Inorganic pyrophosphatase and a helical minibinder: what each swap does at the interface

The target is inorganic pyrophosphatase.

Target sequence: MTDIIIEIPYNSFVKYEYDPEIRGIRCDRILHTAMAYPGNYGYIPNTKAGDGDPLDVLLISEYALYPMTTIKVNIIGALLTEDEKGMDEKLIAIPIEKVDPNYKGVNDIEDLPVYTLSKIKHFFNHYKDMEKNKWVKVGEFKNKQFAEELIKQSIQ

Starting binder: GIKKLLKRFMKLYKKLVKTGDKKKVKKMKRKLNRIKIYLKYGNEDNPDDVRMVQRMIIRGILQMLLWLAGNDEDPTDEQFEAFAAKVLN

In silico complex, binder last:
């Protein structure tokens, strides 16, 4: 289990970011699409991905969490994506049982419903389609073992 | 293939280490570690997995070539795609 910090609530059309300079939440942009985020989106603090930013996480939950909420999760896999700046992995998480027992028995990416996984792929594959000079190509979901190794190598 | 690309990557990485630029070396080491994870856990029978790993290696190669030539700007998407097409034939 690990802590993550949520930036963008489930079902949001707004790309929120924390801005330490103003000590508040900034609206980076309103998404250029009719799709909302398919989960609570945030990051693992104290990690660095290949680009130097923290590892991104999509938390599967029935409830939207306020921006800057910290929550304990189980990482169960990763979605590989590539954009114009390179590979950009999206870790997939569920709440720990104490926080939300609804995900009891979900231990790896394949335990999520196929349609849930399809919606996540569809969102990340298309949410930038109307933005000029931006693209995303979505790869495969990887299992928990891949995701755990990626986290281990990304800890500062 | 991947072996040839990785050999070229490592040759450039050794040159980068010799420059003494600790920040660039640290950044490229993170990229190398991610490439190793993809190679260990990737499905080599899946063309998309293979393509993604090749492109990761090629992005690292291009970045190091630019740095060693004194250019600290990140490559544009057009520069990367042109370079990748040339390298992959």
């Amino acid at each position: 289990m690990t802590d993550i910090i949520i930036e963008i609530p489930y079902n949001s059309f707004v790309k929120y970011e924390y801005d330490p300079e103003i000590r508040g939440i900034r609206c980076d942009r309103i998404l250029h699409t009719a799709m909302a985020y398919p989960g609570n989106y945030g990051y693992i603090p104290n990690t660095k991905a290949g680009d130097g930013d923290p590892l991104d996480v999509l938390l599967i939950s029935e409830y939207a969490l306020y921006p800057m909420t910290t929550i304990k999760v189980n990482i169960i896999g990763a979605l590989l994506t590539e954009d114009e700046k390179g590979m950009d992995e999206k870790l997939i998480a569920i709440p720990i049982e104490k926080v939300d027992p609804n995900y009891k028995g979900v231990n790896d990416i394949e335990d999520l419903p196929v349609y849930t996984l399809s919606k996540i792929k569809h969102f990340f594959n298309h949410y930038k389609d109307m933005e000029k000079n931006k693209w995303v190509k979505v790869g495969e979901f990887k299992n928990k073992q891949f995701a755990e190794e990626l986290i281990k190598q990304s800890i500062q | 293939g991947i072996k040839k690309l990785l050999k070229r990557f490592m040759k450039l990485y050794k040159k980068l280490v010799k420059t003494g630029d600790k920040k660039k070396v640290k950044k490229m080491k993170r990229k190398l570690n991610r490439i190793k994870i993809y190679l260990k856990y990737g499905n080599e029978d899946n063309p998309d997995d293979v393509r993604m790993v090749q492109r990761m290696i090629i992005r690292g190669i291009l970045q190091m070539l630019l740095w060693l030539a004194g250019n600290d700007e990140d490559p544009t998407d057009e520069q990367f795609e042109a370079f990748a097409a040339k390298v992959l034939n």

Everything said here about structure and binding is a computer prediction; none of it has been measured at the bench.

Round 1 is Y41->H, on helix 2 of the binder. The swap is predicted to make the binder more potent against the target. Y41 lies against Q145, F146 and E149 on a target helix. H41 keeps all three contacts and adds a hydrogen bond to E149, while the neighbouring binder residue K40 now forms a salt bridge with that same glutamate. A likely reason is that a smaller, polar ring suits the acidic E149 while still covering F146. Y41->H is carried forward and becomes the incumbent.

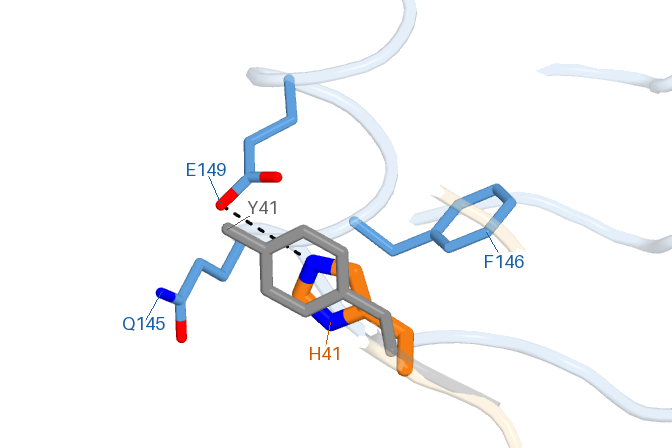
Close-up of Y41->H, old side chain gray and new one orange, with target residues Q145, F146 and E149 in blue. Each close-up shows one of several predicted models, with close polar atoms joined by dashes; the description keeps to bonds found in a majority of the models.

Round 2 is R34->I, also on helix 2. For this mutant, predicted binding is preserved. In the incumbent, R34 rests on the target's G50 and forms a salt bridge with E89. I34 gives up both and sits against L150 instead. The position borders an acidic residue and a greasy one, so one kind of contact may roughly pay for the other. The incumbent stays.

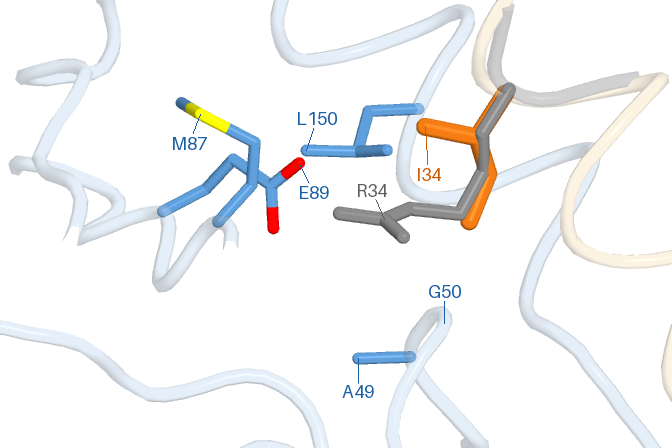
Close-up of R34->I with target residues A49, G50, M87, E89 and L150.

Round 3 is R34->K + D77->N, pairing helix 2 with helix 4. Set against the incumbent, the double mutant is predicted to be equivalent. K34 keeps the salt bridge with the target's E89 and also reaches L150. N77 still touches E84 but loses D77's hydrogen bond to W135. Lysine preserves the positive charge facing E89, which probably helps explain why so little changes. The incumbent stays.

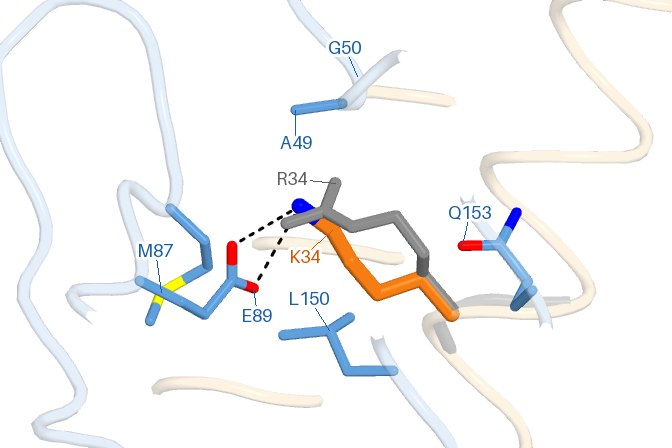
Close-up of R34->K with target residues A49, G50, M87, E89, L150 and Q153.

Round 4 is R51->K, on helix 3. In our computational screen, this swap is predicted to weaken binding. R51 forms a salt bridge with the target's E82 and lies along K137, both on strands; K51 holds neither contact steadily. The charge is unchanged, so charge alone does not seem to be enough here, and arginine's larger head group may be what keeps it engaged. The swap is dropped.

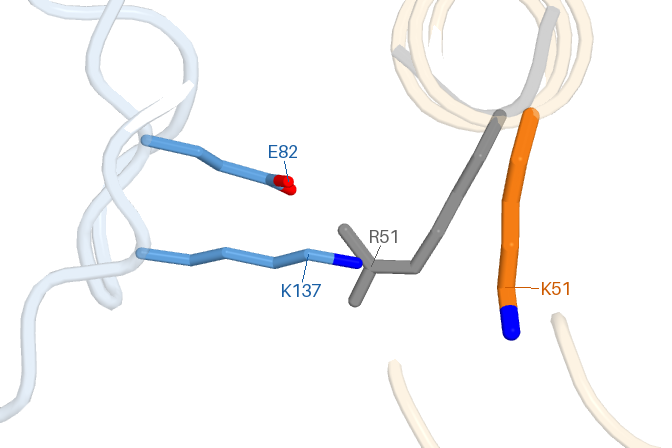
Close-up of R51->K with target residues E82 and K137.

Round 5 is K40->M + D77->E, on helices 2 and 4. The consequence is much weaker predicted binding. K40's salt bridge with the target's E149 disappears, and M40 finds no steady partner. H41 loses its hydrogen bond to E149 as well. E77 leans on W135 but no longer hydrogen-bonds to it or touches E84. Losing a positive charge beside E149 is a plausible cause, though the pair cannot be separated here. The incumbent stays.

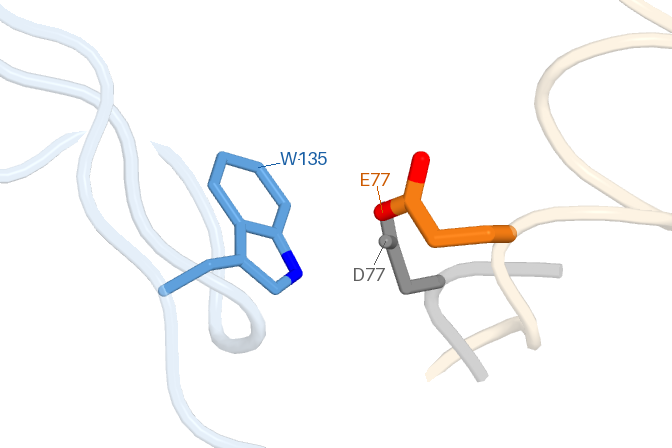
Close-up of D77->E beside target residue W135, with the old binder laid onto the new pose.

Round 6 is D48->E + R51->K, both on helix 3. On this pair, predicted binding suffers. E48 makes only a glancing contact with the target's K137, and K51 loses the salt bridge with E82, ending up near K137 with the same charge. R51->K was already unfavorable alone, and the longer acid at 48 does not appear to make up for it. Neither swap is kept.

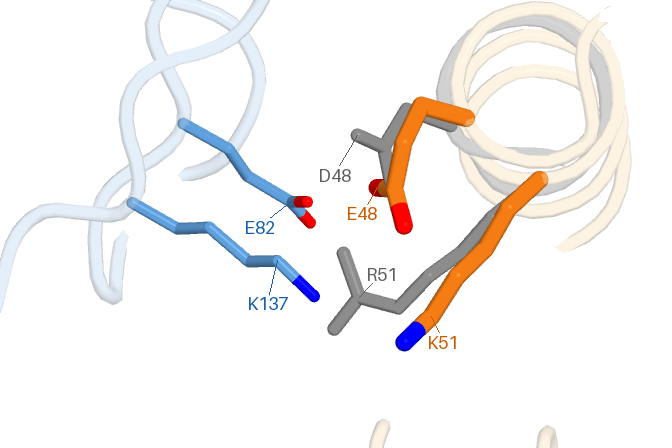
Close-up of R51->K and D48->E with target residues E82 and K137.

Round 7 is D77->N alone, on helix 4. It is predicted to render the binder neither more nor less potent. N77 keeps its contact with the target's E84 and loses the hydrogen bond to W135, while the binder's M52 gains a contact with G139. Asparagine is close to aspartate in size, and the negative charge seems to matter little next to E84. The incumbent stays.

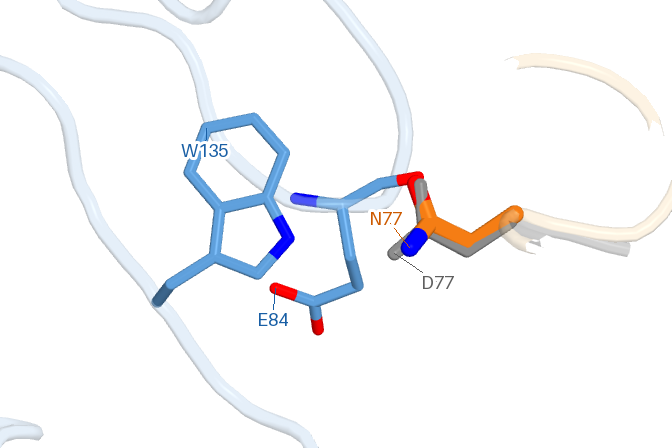
Close-up of D77->N with target residues E84 and W135.

Round 8 is R34->S + R51->Y, on helices 2 and 3. For this double mutant, predicted target binding is sharply diminished. S34 only grazes G50 and loses the salt bridge with E89; Y51 has no steady contact where R51 had paired with E82. M52 picks up T81 and G139, but Y38 lets go of L80 and R55 of E82. Two positive charges facing target glutamates are gone, which probably accounts for much of the loss, though not for how it divides between the swaps. The incumbent stays.

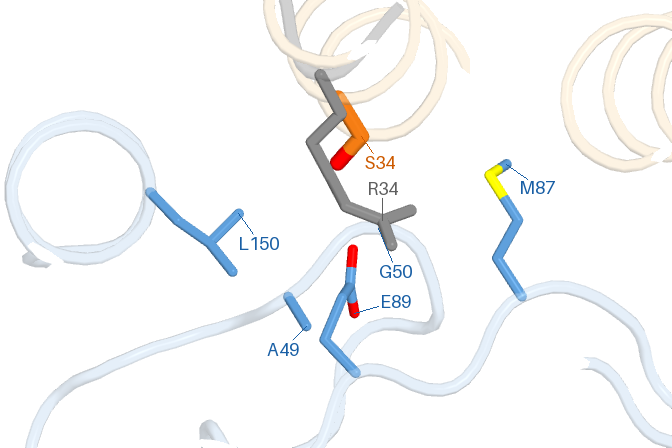
Close-up of R34->S with target residues A49, G50, M87, E89 and L150.

Round 9 is R34->N + I37->N, both on helix 2. Against the incumbent, the prediction is far worse. I37 normally sits among the target's F146, L150 and Q153. With both asparagines in place, the model does not settle on a reliable placement, so there are no new contacts to interpret. A polar side chain is a poor match for the greasy surface of F146 and L150, which makes I37->N a reasonable suspect, but the pair was not split. The incumbent stays.

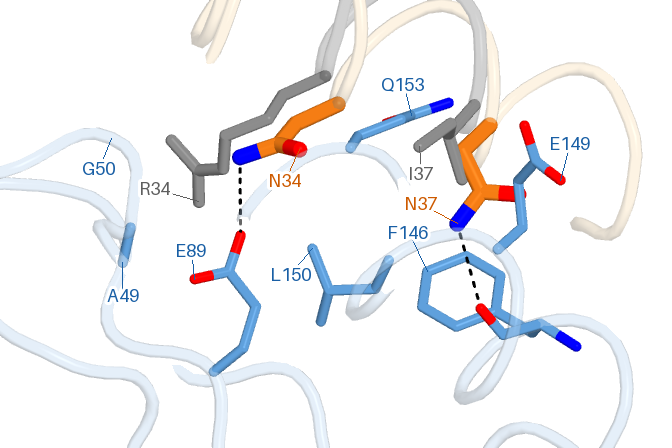
Close-up of R34->N and I37->N with target residues A49, G50, E89, F146, E149, L150 and Q153.

Round 10 is Y38->M + R55->K, on helices 2 and 3. In our computational screen, the pair is predicted to weaken binding severely. Y38 spans the target's L80, M87, E89 and F146 and hydrogen-bonds to E89. M38 keeps only L80 and F146. K55 retains both the contact and the salt bridge with E82. Methionine is greasy but cannot replace tyrosine's hydrogen bond, so suspicion falls on position 38 without being proven. Neither swap is kept.

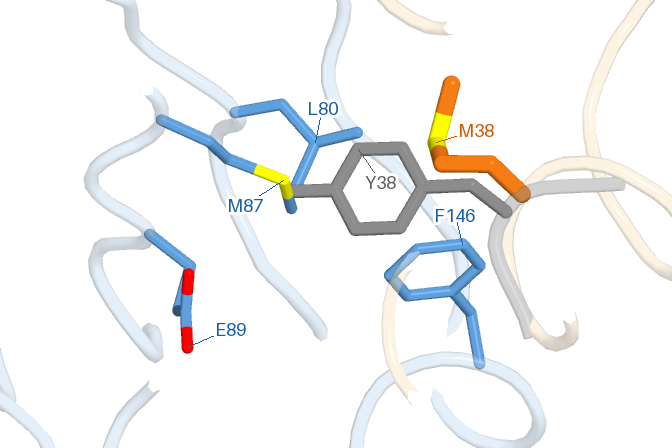
Close-up of Y38->M with target residues L80, M87, E89 and F146.

Round 11 is R34->I + M56->F, on helices 2 and 3. The consequence is weaker predicted binding. I34 again trades G50 and E89 for L150, and F56 still touches the target's M87, as M56 did. Elsewhere, R51 loses its salt bridge with E82, while N46 gains a hydrogen bond to E140. Since R34->I alone was neutral, the loss points to M56->F or to the combination; the bulkier ring may fit less well. The incumbent stays.

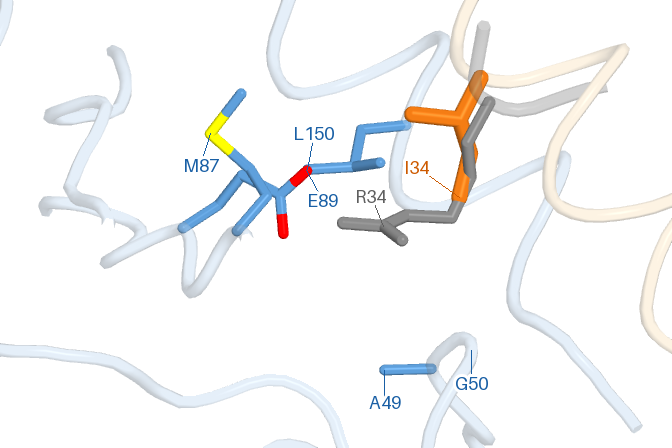
Close-up of R34->I with target residues A49, G50, M87, E89 and L150.

Round 12 is Y38->D + R55->N, on helices 2 and 3. On this pair, predicted binding suffers badly. Again the model gives no dependable placement, so only what the old residues did can be described: Y38 covered L80, M87 and F146 and hydrogen-bonded to E89, and R55 paired with E82. An aspartate at 38 would bring negative charge towards E89 and offer little to the greasy residues, a likely contributor. The incumbent stays.

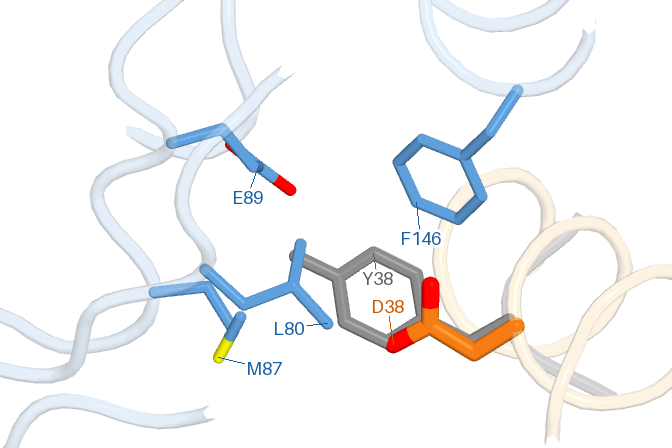
Close-up of Y38->D with target residues L80, M87, E89 and F146.

Round 13 is K40->E alone, on helix 2. It is predicted to render the binder less potent. The salt bridge between K40 and the target's E149 is lost, E40 makes no steady contact, and H41 loses its hydrogen bond to E149 too. Repulsion between two glutamates is the simplest inference. The swap is dropped.

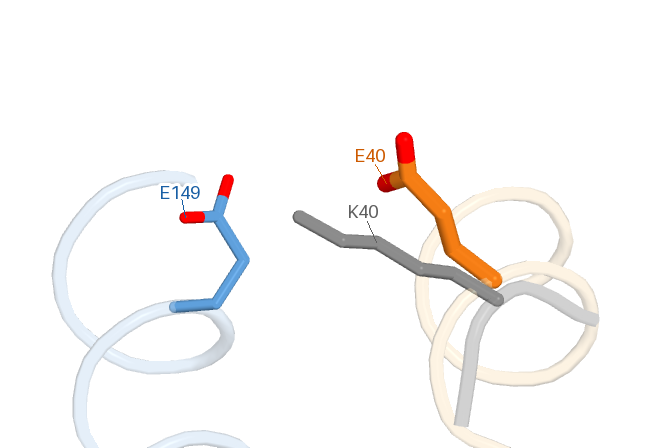
Close-up of K40->E with target residue E149.

Round 14 is R59->A + D77->N, on helices 3 and 4. For this mutant, predicted binding is greatly diminished. R59 forms a salt bridge with the target's E82 and lies on G86; A59 reaches nothing. N77 only brushes E84 and W135. D77->N was neutral by itself, so the damage points to R59->A or to the two together. Alanine is too small and uncharged to stand in for arginine beside an acidic patch. The incumbent stays.

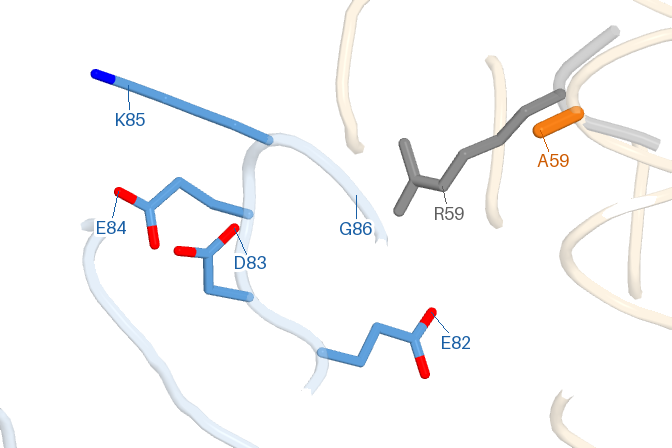
Close-up of R59->A with target residues E82, D83, E84, K85 and G86.

Round 15 is R34->K + G42->L, on helix 2 and the loop after it. Compared with the incumbent, the double mutant is predicted to be better. K34 keeps the salt bridge with E89 and gains L150. L42 merely grazes K142, as G42 did. Nearby, the binder's N43 now touches and hydrogen-bonds to E140, while R51 loses its salt bridge with E82. The new polar contacts at E140 may help, but the contacts do not show how the credit divides. Both swaps are carried forward.

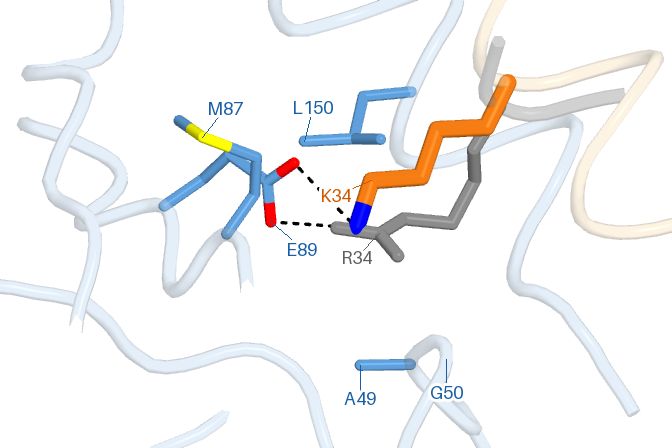
Close-up of R34->K with target residues A49, G50, M87, E89 and L150.

This last incumbent is the best design overall, carrying Y41->H, R34->K and G42->L, and it is predicted to bind far more strongly than the starting binder.

Best design: GIKKLLKRFMKLYKKLVKTGDKKKVKKMKRKLNKIKIYLKHLNEDNPDDVRMVQRMIIRGILQMLLWLAGNDEDPTDEQFEAFAAKVLN

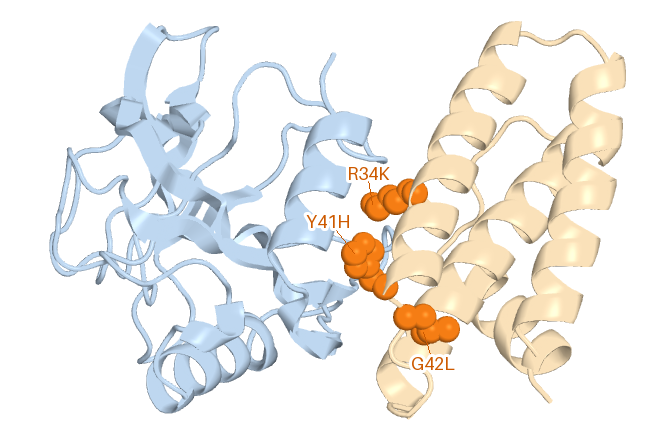
The whole complex, target pale blue and binder pale orange, with side chains that differ from the start shown as orange spheres.

What the predictions favor is a binder that meets this target's acidic rim with positive charge and its greasy patch with fitted, largely nonpolar side chains. Position 40 wants lysine facing E149; glutamate there is unfavorable alone, and methionine appears only in a losing pair. Position 41 favors histidine over tyrosine. Position 51 favors arginine, although the best design lacks its salt bridge with E82, so that contact cannot be the whole story. R59 looks important beside E82 and the loop that follows, and alanine there is best avoided. Position 34 is more forgiving: lysine and isoleucine are both tolerated, while serine and asparagine appear only in pairs that lose heavily. Keeping Y38 over L80, M87, E89 and F146, and I37 against F146 and L150, is the cautious choice, since every swap there came in a badly losing pair. M56 seems better left alone than enlarged to phenylalanine. D77 can become asparagine at little predicted cost, and leucine at 42 is worth keeping with K34, the only setting in which it was tried.